The target is a putative pterin-4-alpha-carbinolamine dehydratase from unclassified Cyanobacteriota.

Target sequence: MADPSTPTAPMTPMTPMSREAVASALEALPDWQLDTSQGADALTRTTTFATFLTAIAFVNALAHAAERQDHHPDIAIRYHRVTLRYWTHRAKGVTALDFKGAQEAEGLIDAFQKRGLQPPE

Starting nanobody binder, numbered sequentially along the chain: QVQLQESGGGLVQAGDSLRLSCAASGRTSNIFMMGWFRQAPGKEREFVAASGLLTFYADSVKGRFTISRNNAKNTVYLQMNSLKPEDTAVYYCVAVELVYDSSGNLVLGGVYWGQGTQVTVSS

Here is the predicted structure of the unmutated complex.
Amino acid sequence: MADPSTPTAPMTPMTPMSREAVASALEALPDWQLDTSQGADALTRTTTFATFLTAIAFVNALAHAAERQDHHPDIAIRYHRVTLRYWTHRAKGVTALDFKGAQEAEGLIDAFQKRGLQPPE
Amino acid sequence: QVQLQESGGGLVQAGDSLRLSCAASGRTSNIFMMGWFRQAPGKEREFVAASGLLTFYADSVKGRFTISRNNAKNTVYLQMNSLKPEDTAVYYCVAVELVYDSSGNLVLGGVYWGQGTQVTVSS
Repeated sequence: MADPSTPTAPMTPMTPMSREAVASALEALPDWQLDTSQGADALTRTTTFATFLTAIAFVNALAHAAERQDHHPDIAIRYHRVTLRYWTHRAKGVTALDFKGAQEAEGLIDAFQKRGLQPPE
Repeated sequence: QVQLQESGGGLVQAGDSLRLSCAASGRTSNIFMMGWFRQAPGKEREFVAASGLLTFYADSVKGRFTISRNNAKNTVYLQMNSLKPEDTAVYYCVAVELVYDSSGNLVLGGVYWGQGTQVTVSS
């Protein structure tokens, strides 16, 4: 009996999108860029929050969303500046999962930029 | 609302350790992240550590301070080892609520601050 748990994706291997397809899809995400500099193509965005506390709260919220989707970006934090990189490891590039991740990140960025976290007086 | 009560501050000598506590009371079920800031005389308030799904430390305290939580008590702790005179400050606790909106998205809820506890490290 063939092992049904054999983890070759049952339909297709994840195939990365062409750079032309990524560029077209990025028209809907104007604050995101295609990063071709690190071996595998990735969607990247850098944004700044009003305070470091707000940035940390955003990253914690994004981590929750990523756990629900089982698809995680690379996250870099530099004070209250956050850089996100979405790419699909098994595809060695960008897939539709990365665009879904970027769209959810957009919603969280908007929510946390509209509300600041105030320190005590 | 949420009330925060810090404790554990004091006067110590360089090289000593202290453990700060901060207990949250009230409607605490949506507190997602708790943390510590500090403010030295004449300086702006600065981040020290935060604990949620992810844990972060300021570079200046990494390796010396450890944040931990007891979620059953809604209490966060800051274990401060190898204290230096530069660690002298009022330490403030913060708690952050994250809530799901009607669409199922995580959004920022309330943000609560404690009154602070003084830590003084003499040389």

All structures and outcomes here are computed predictions of the interface, and none comes from an experiment.

## Variant 1: L53G

L53G ranks far worse than the starting sequence, which remains the working design. Binder Leu53, in CDR2, lies against target Ala63 and His64, and its backbone hydrogen-bonds to target Asn60. With glycine, no reliable binding mode emerges. Losing the side chain probably both uncovers this helical surface and loosens the backbone that makes the bond.

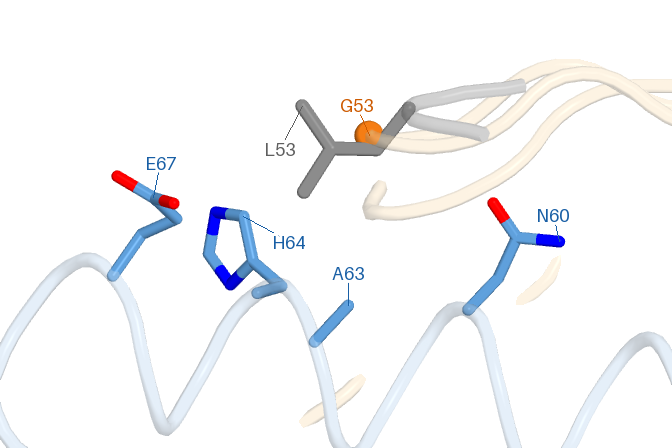
L53G beside target Asn60, Ala63 and His64, with the old side chain gray, the new one orange and target residues blue, as in all close-ups. These views use one predicted model apiece and draw its polar contacts as dashes; only those that persist from model to model count as bonds in the text.

## Variant 2: F56L

With F56L, the modelled interaction gets much weaker, and the edit is dropped. Phe56 in the binder's CDR2 covers a hydrophobic patch formed by target Ile56 and Val59, on a helix, and Ile77, on a strand. The leucine variant cannot be placed with confidence, suggesting that the patch needs the breadth of a ring as well as nonpolar character.

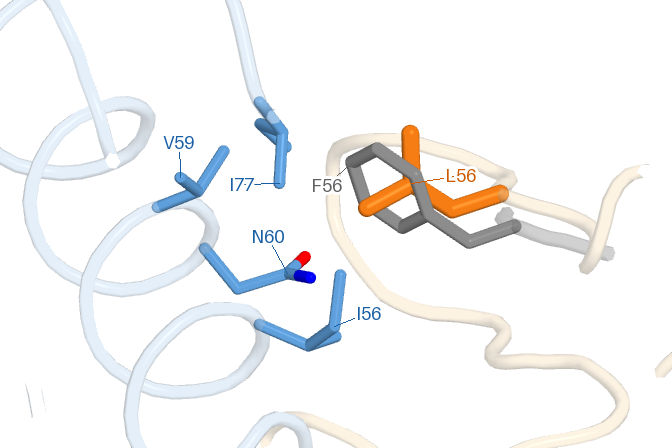
F56L with target Ile56, Val59 and Ile77.

## Variant 3: M33W/L54Y

M33W/L54Y is predicted to bind far more weakly and is not kept. Binder Met33, in CDR1, touches target Ile56, Ala57 and Asn60. Binder Leu54, in CDR2, meets target Ala63 and forms a second backbone hydrogen bond to Asn60. The variant's position on the target is uncertain. Either large ring could crowd the helix, but their effects cannot be separated.

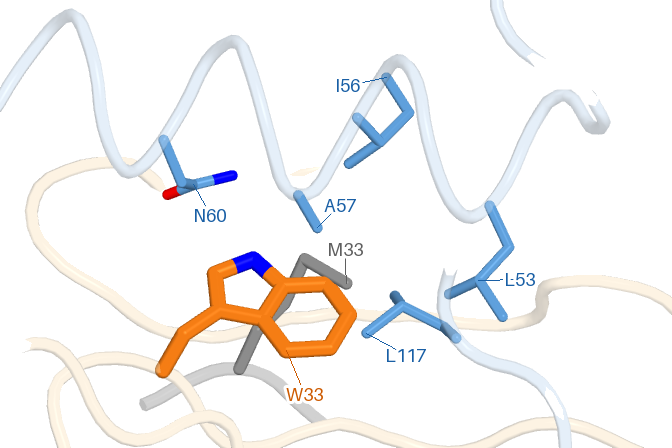
M33W with target Ile56, Ala57 and Asn60.

## Variant 4: L108G

The predicted effect of L108G is negative, so the working design is unchanged. Binder Leu108, in CDR3, rests against target Phe112 and Leu117 while its backbone hydrogen-bonds to target Arg115. Glycine leaves the complex poorly defined. It removes all side-chain contact and adds flexibility, which may make this part of the loop harder to hold in place.

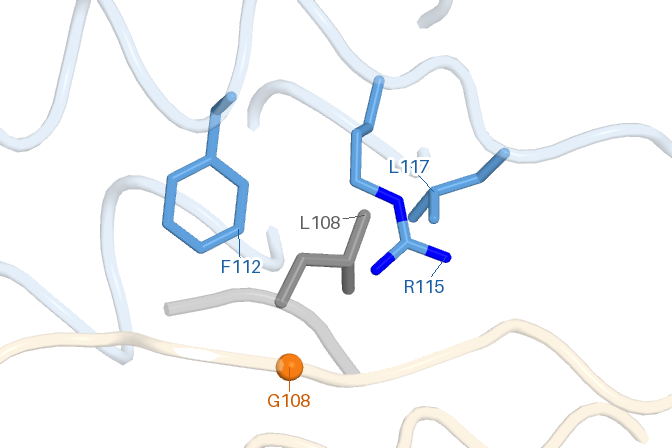
L108G, laid onto the earlier design's pose, with target Phe112, Arg115 and Leu117.

## Variant 5: G52A/L108M

G52A/L108M ranks far worse and is set aside. Gly52 in the binder's CDR2 only grazes target Asn60, but it directly precedes the two residues that hydrogen-bond to it. No dependable pose is found. An added methyl group might disturb that turn, or flexible methionine might sit less well than leucine against target Phe112 and Leu117.

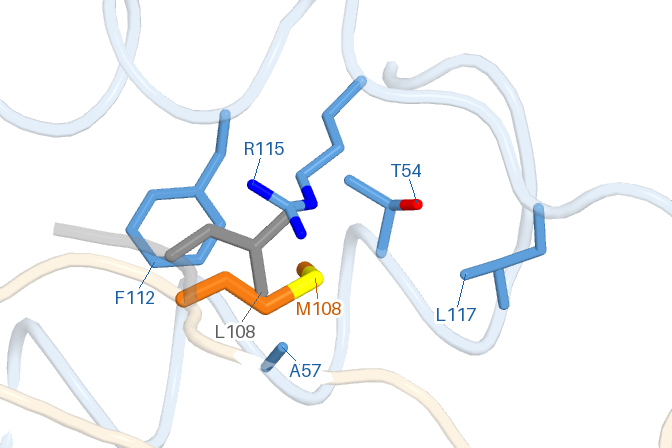
L108M with target Phe112, Arg115 and Leu117.

## Variant 6: G52D/L54M

Under G52D/L54M the modelled interaction becomes far weaker, and neither edit is retained. Both fall in the binder's CDR2 segment facing target Asn60, and the variant has no well-defined placement. Aspartate brings bulk and charge where there was no side chain, while methionine changes the shape presented to target Ala63. Either could be responsible.

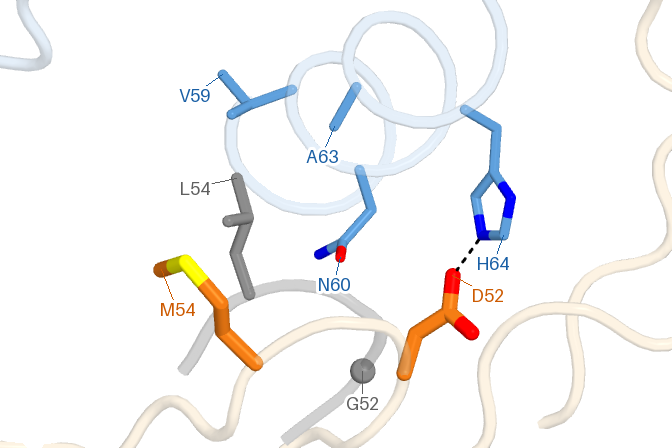
G52D/L54M with target Val59, Asn60, Ala63 and His64.

## Variant 7: L54K/G109Y

L54K/G109Y has a strongly negative predicted effect and is discarded. Gly109 in the binder's CDR3 hydrogen-bonds through its backbone to target Arg115, an approach that tyrosine could obstruct. Lysine at binder position 54 meanwhile brings a charge near nonpolar target Ala63. With no credible pose for the pair, both explanations stay open.

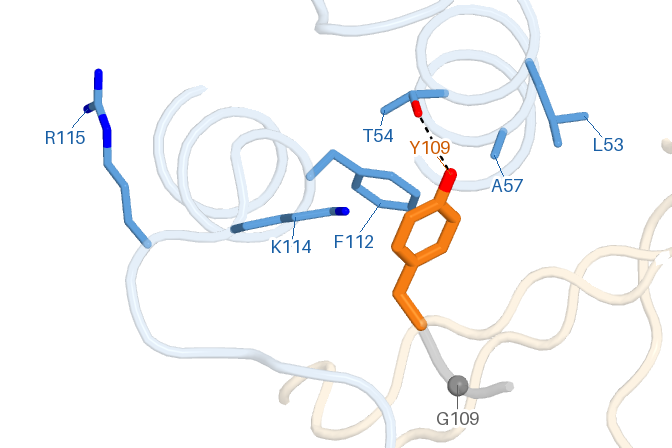
G109Y with target Phe112, Lys114 and Arg115.

## Variant 8: L54N

L54N is predicted to bind much more weakly, so the binder keeps Leu54. Asparagine is close to leucine in size and could in principle make the same backbone bond to target Asn60, yet the binding mode becomes uncertain. This single edit suggests that the contact with target Ala63 calls for a nonpolar side chain.

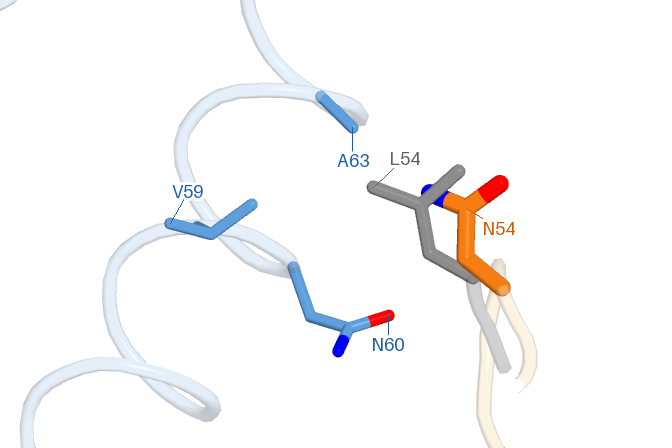
L54N, laid onto the earlier design's pose, with target Val59, Asn60 and Ala63.

## Variant 9: L54P/V107I

L54P/V107I ranks worse and is not carried forward. No trustworthy placement is obtained. Proline lacks an amide hydrogen and restricts the backbone, which could upset the bond from binder position 54 to target Asn60. Val107 in the binder's CDR3 only brushes target Ala111, making it the less obvious cause, though neither edit is isolated.

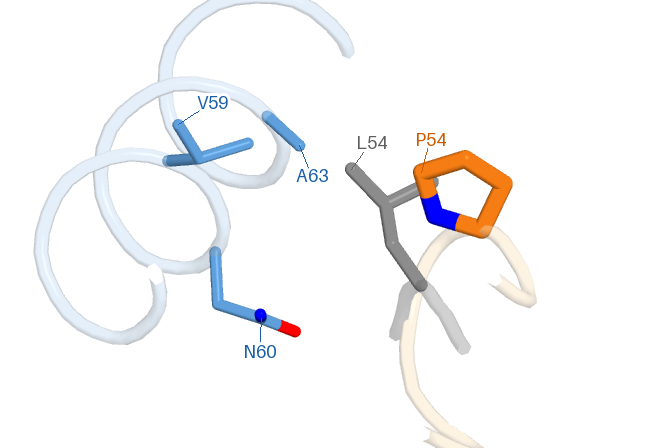
L54P with target Val59, Asn60 and Ala63.

## Variant 10: L54I/L106P

With L54I/L106P the modelled interaction gets stronger, and this variant becomes the working design. Binder Ile54 preserves the backbone bond to target Asn60 and the contact with Ala63. In CDR3, Leu106 lay against target Ala61 and His64, whereas Pro106 meets target Ala65, Glu104 and Leu108.

Nearby, binder Phe32 trades target His64 for Ala61, binder Leu98 trades target Phe112 for His64, and binder Val96 reaches target Leu117. Proline may stiffen the loop in a favorable shape, but the gain belongs to the pair.

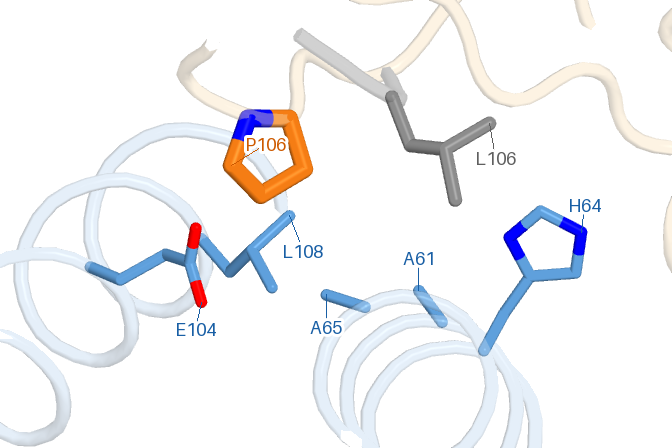
L106P with target Ala61, His64, Ala65, Glu104 and Leu108.

## Variant 11: F56I/P106L

F56I/P106L ranks far worse than the new working design, which stands. The edits remove the binder's ring from target Ile56, Val59 and Ile77 and its proline from target Ala65, Glu104 and Leu108, leaving the pose unresolved. Because Leu106 was compatible with the starting pose and F56L alone was damaging, loss of the ring is the likelier main cause.

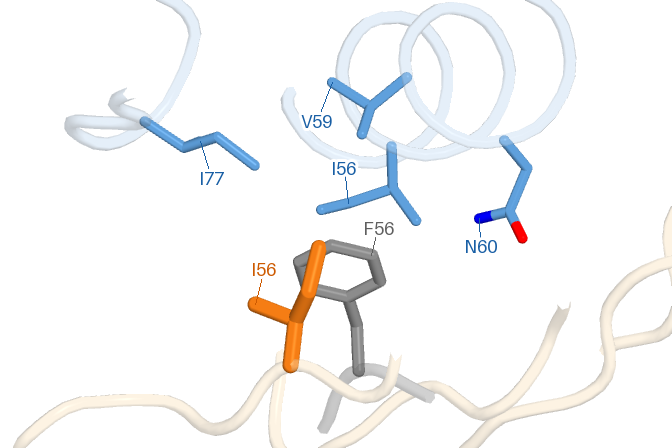
F56I with target Ile56, Val59 and Ile77.

## Variant 12: L108A

L108A is predicted to bind more tightly and joins the working design. Binder Leu108 had contacted target Phe112 and Arg115, with a backbone bond to the latter. Ala108 only skims target Gln118, and the pose shifts. Binder Pro106 now bonds to Arg115 through its backbone, binder Leu98 leaves target Ala61 and His64 for Phe112, and binder Arg45 loses target Pro119.

A smaller side chain may let CDR3 settle differently without the slack of glycine, although glycine was tested in an earlier background.

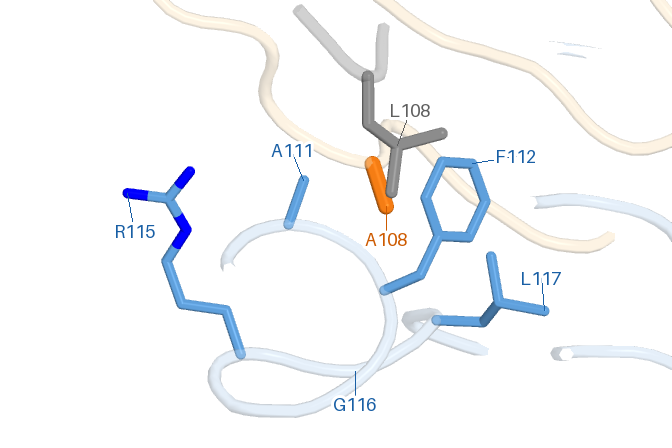
L108A with target Phe112, Arg115 and Leu117.

## Variant 13: G110A

The predicted effect of G110A is positive, and the edit is kept. Gly110 in the binder's CDR3 makes only marginal contact with target Gln118. Alanine adds an equally light touch on target Leu117, while the bond from binder Pro106 to target Arg115 disappears. These contacts do not explain the gain, which might instead reflect a less flexible loop.

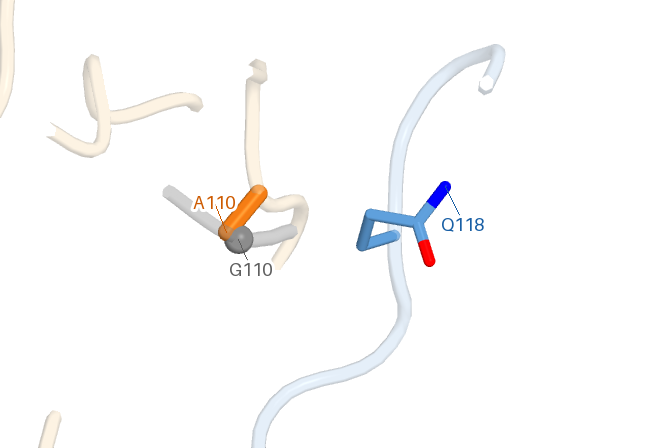
G110A with target Gln118.

## Variant 14: S29F/F32L/V99T

S29F/F32L/V99T ranks better, and all three edits enter the working design. Binder positions 29 (CDR1) and 99 (CDR3) have no consistent target contact before or after. In CDR1, Leu32 retains the contacts of Phe32 with target Ala57, Asn60 and Ala61 but gives up Phe112.

The pose shifts again. Binder Gly104 gains a backbone bond to target Arg68, binder Arg45 reaches target Pro120, and binder Leu98 moves from target Phe112 back to His64. Binder Met33 loses target Asn60, and binder Gly109 loses a backbone-to-backbone bond with target Gln118. The smaller residue at 32 may permit this reseating, but no edit can be credited individually.

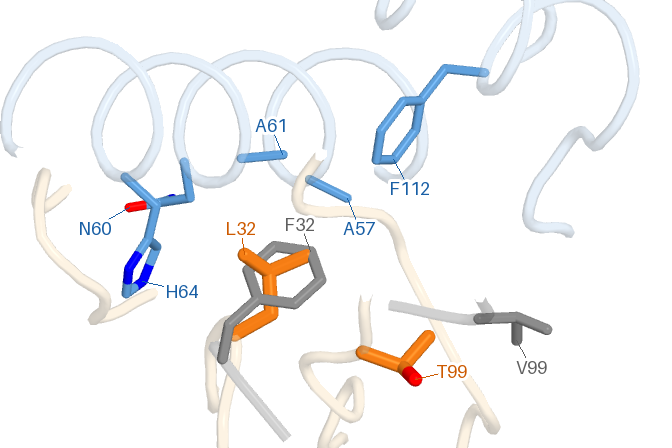
F32L/V99T with target Ala57, Asn60, Ala61, His64 and Phe112.

## Variant 15: L98I

L98I ranks about the same, so the working design retains Leu98. Both isomers contact target His64 from the binder's CDR3. This site appears to accept either branching pattern in a nonpolar side chain of this size.

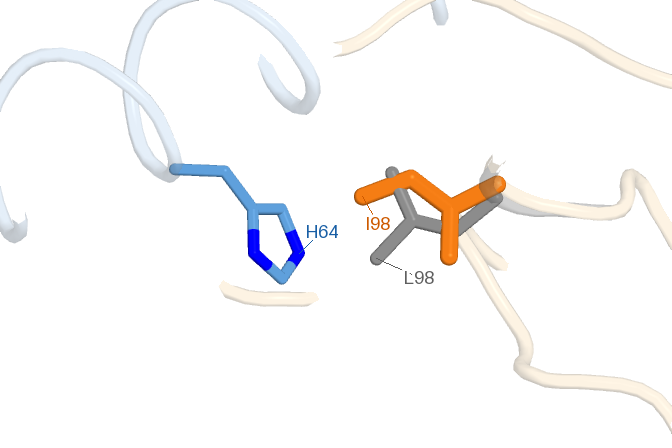
L98I with target His64.

## Variant 16: N105S/A110P

N105S/A110P leaves the modelled interaction essentially unchanged and is not adopted. Asn105 in the binder's CDR3 lies against target Leu108, whereas the shorter serine only grazes target Arg68, Glu104 and Leu108. At binder position 110, alanine and proline both lightly touch target Arg115. Both sites seem tolerant, though opposing effects could cancel.

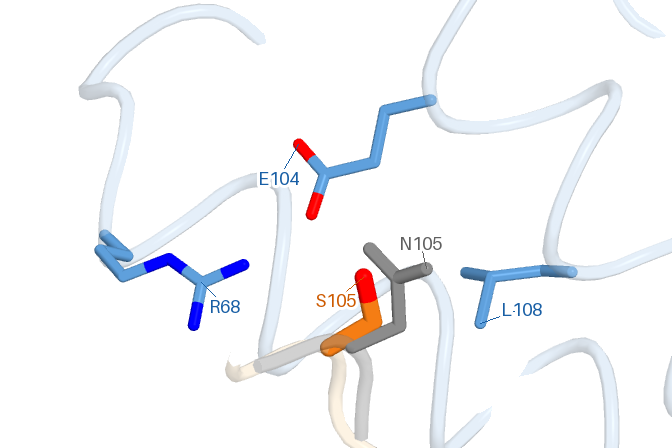
N105S with target Arg68, Glu104 and Leu108.

## Variant 17: M33I/A108D

M33I/A108D is predicted to bind far more weakly, and both edits are dropped. In the working design, binder Met33 contacts target Ile56 and Ala57, and binder Ala108 now sits against target Phe112 and Leu117 with a backbone bond to Arg115. The variant has no convincing pose. Aspartate would bring charge to a hydrophobic spot, and branched isoleucine may fit the helix poorly, so either may contribute.

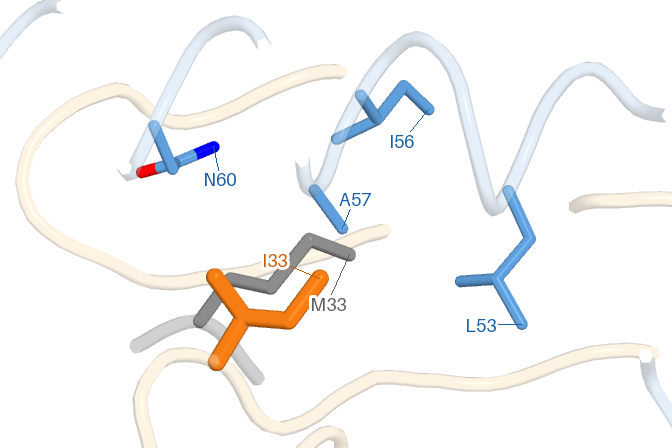
M33I with target Leu53, Ile56, Ala57 and Asn60.

## What the predictions favor

The best design overall is variant 14, which carries S29F/F32L/L54I/V99T/L106P/L108A/G110A. It ranks far better than the start, and its interface is predicted with confidence.

Final sequence: QVQLQESGGGLVQAGDSLRLSCAASGRTFNILMMGWFRQAPGKEREFVAASGLITFYADSVKGRFTISRNNAKNTVYLQMNSLKPEDTAVYYCVAVELTYDSSGNPVAGAVYWGQGTQVTVSS

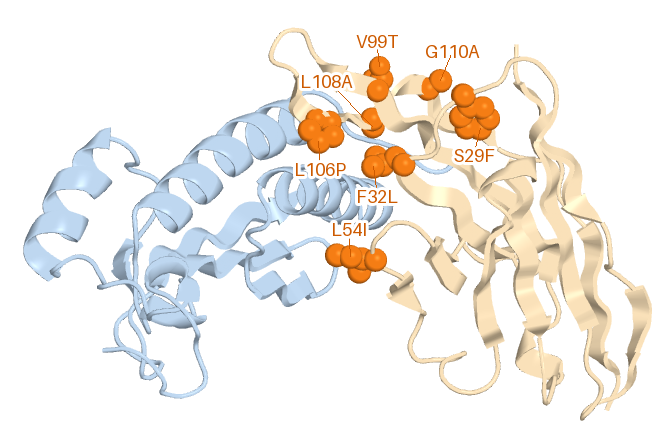
The final complex, with the target pale blue, the binder pale orange and side chains that differ from the start as orange spheres.

The predictions favor a largely nonpolar surface against the target helix around Asn60. Binder Leu53 and Ile54 hydrogen-bond to that residue through their backbones and cover target Ala63, while aromatic Phe56 spans target Ile56, Val59 and Ile77. Binder Leu32 and Met33 supply aliphatic contacts around target Ala57. Binder framework residues Phe37, Phe47 and Trp113, untested here, add rings against target Phe52, Leu53, Ile56, Pro119 and Pro120.

In CDR3, the favored pattern is leucine or isoleucine at 98 against target His64, proline at 106 near target Ala65 and Leu108, alanine at 108 against target Phe112 and Leu117, and a compact residue at 110. Backbone bonds tie binder Gly104 to target Arg68, and binder Ala108 and Gly109 to target Arg115.

Single edits argue against glycine at binder positions 53 or 108, leucine at 56 and asparagine at 54. Paired edits give less certain warnings against side chains at 52, large rings at 33, 54 or 109, proline at 54, and charge at 54 or 108.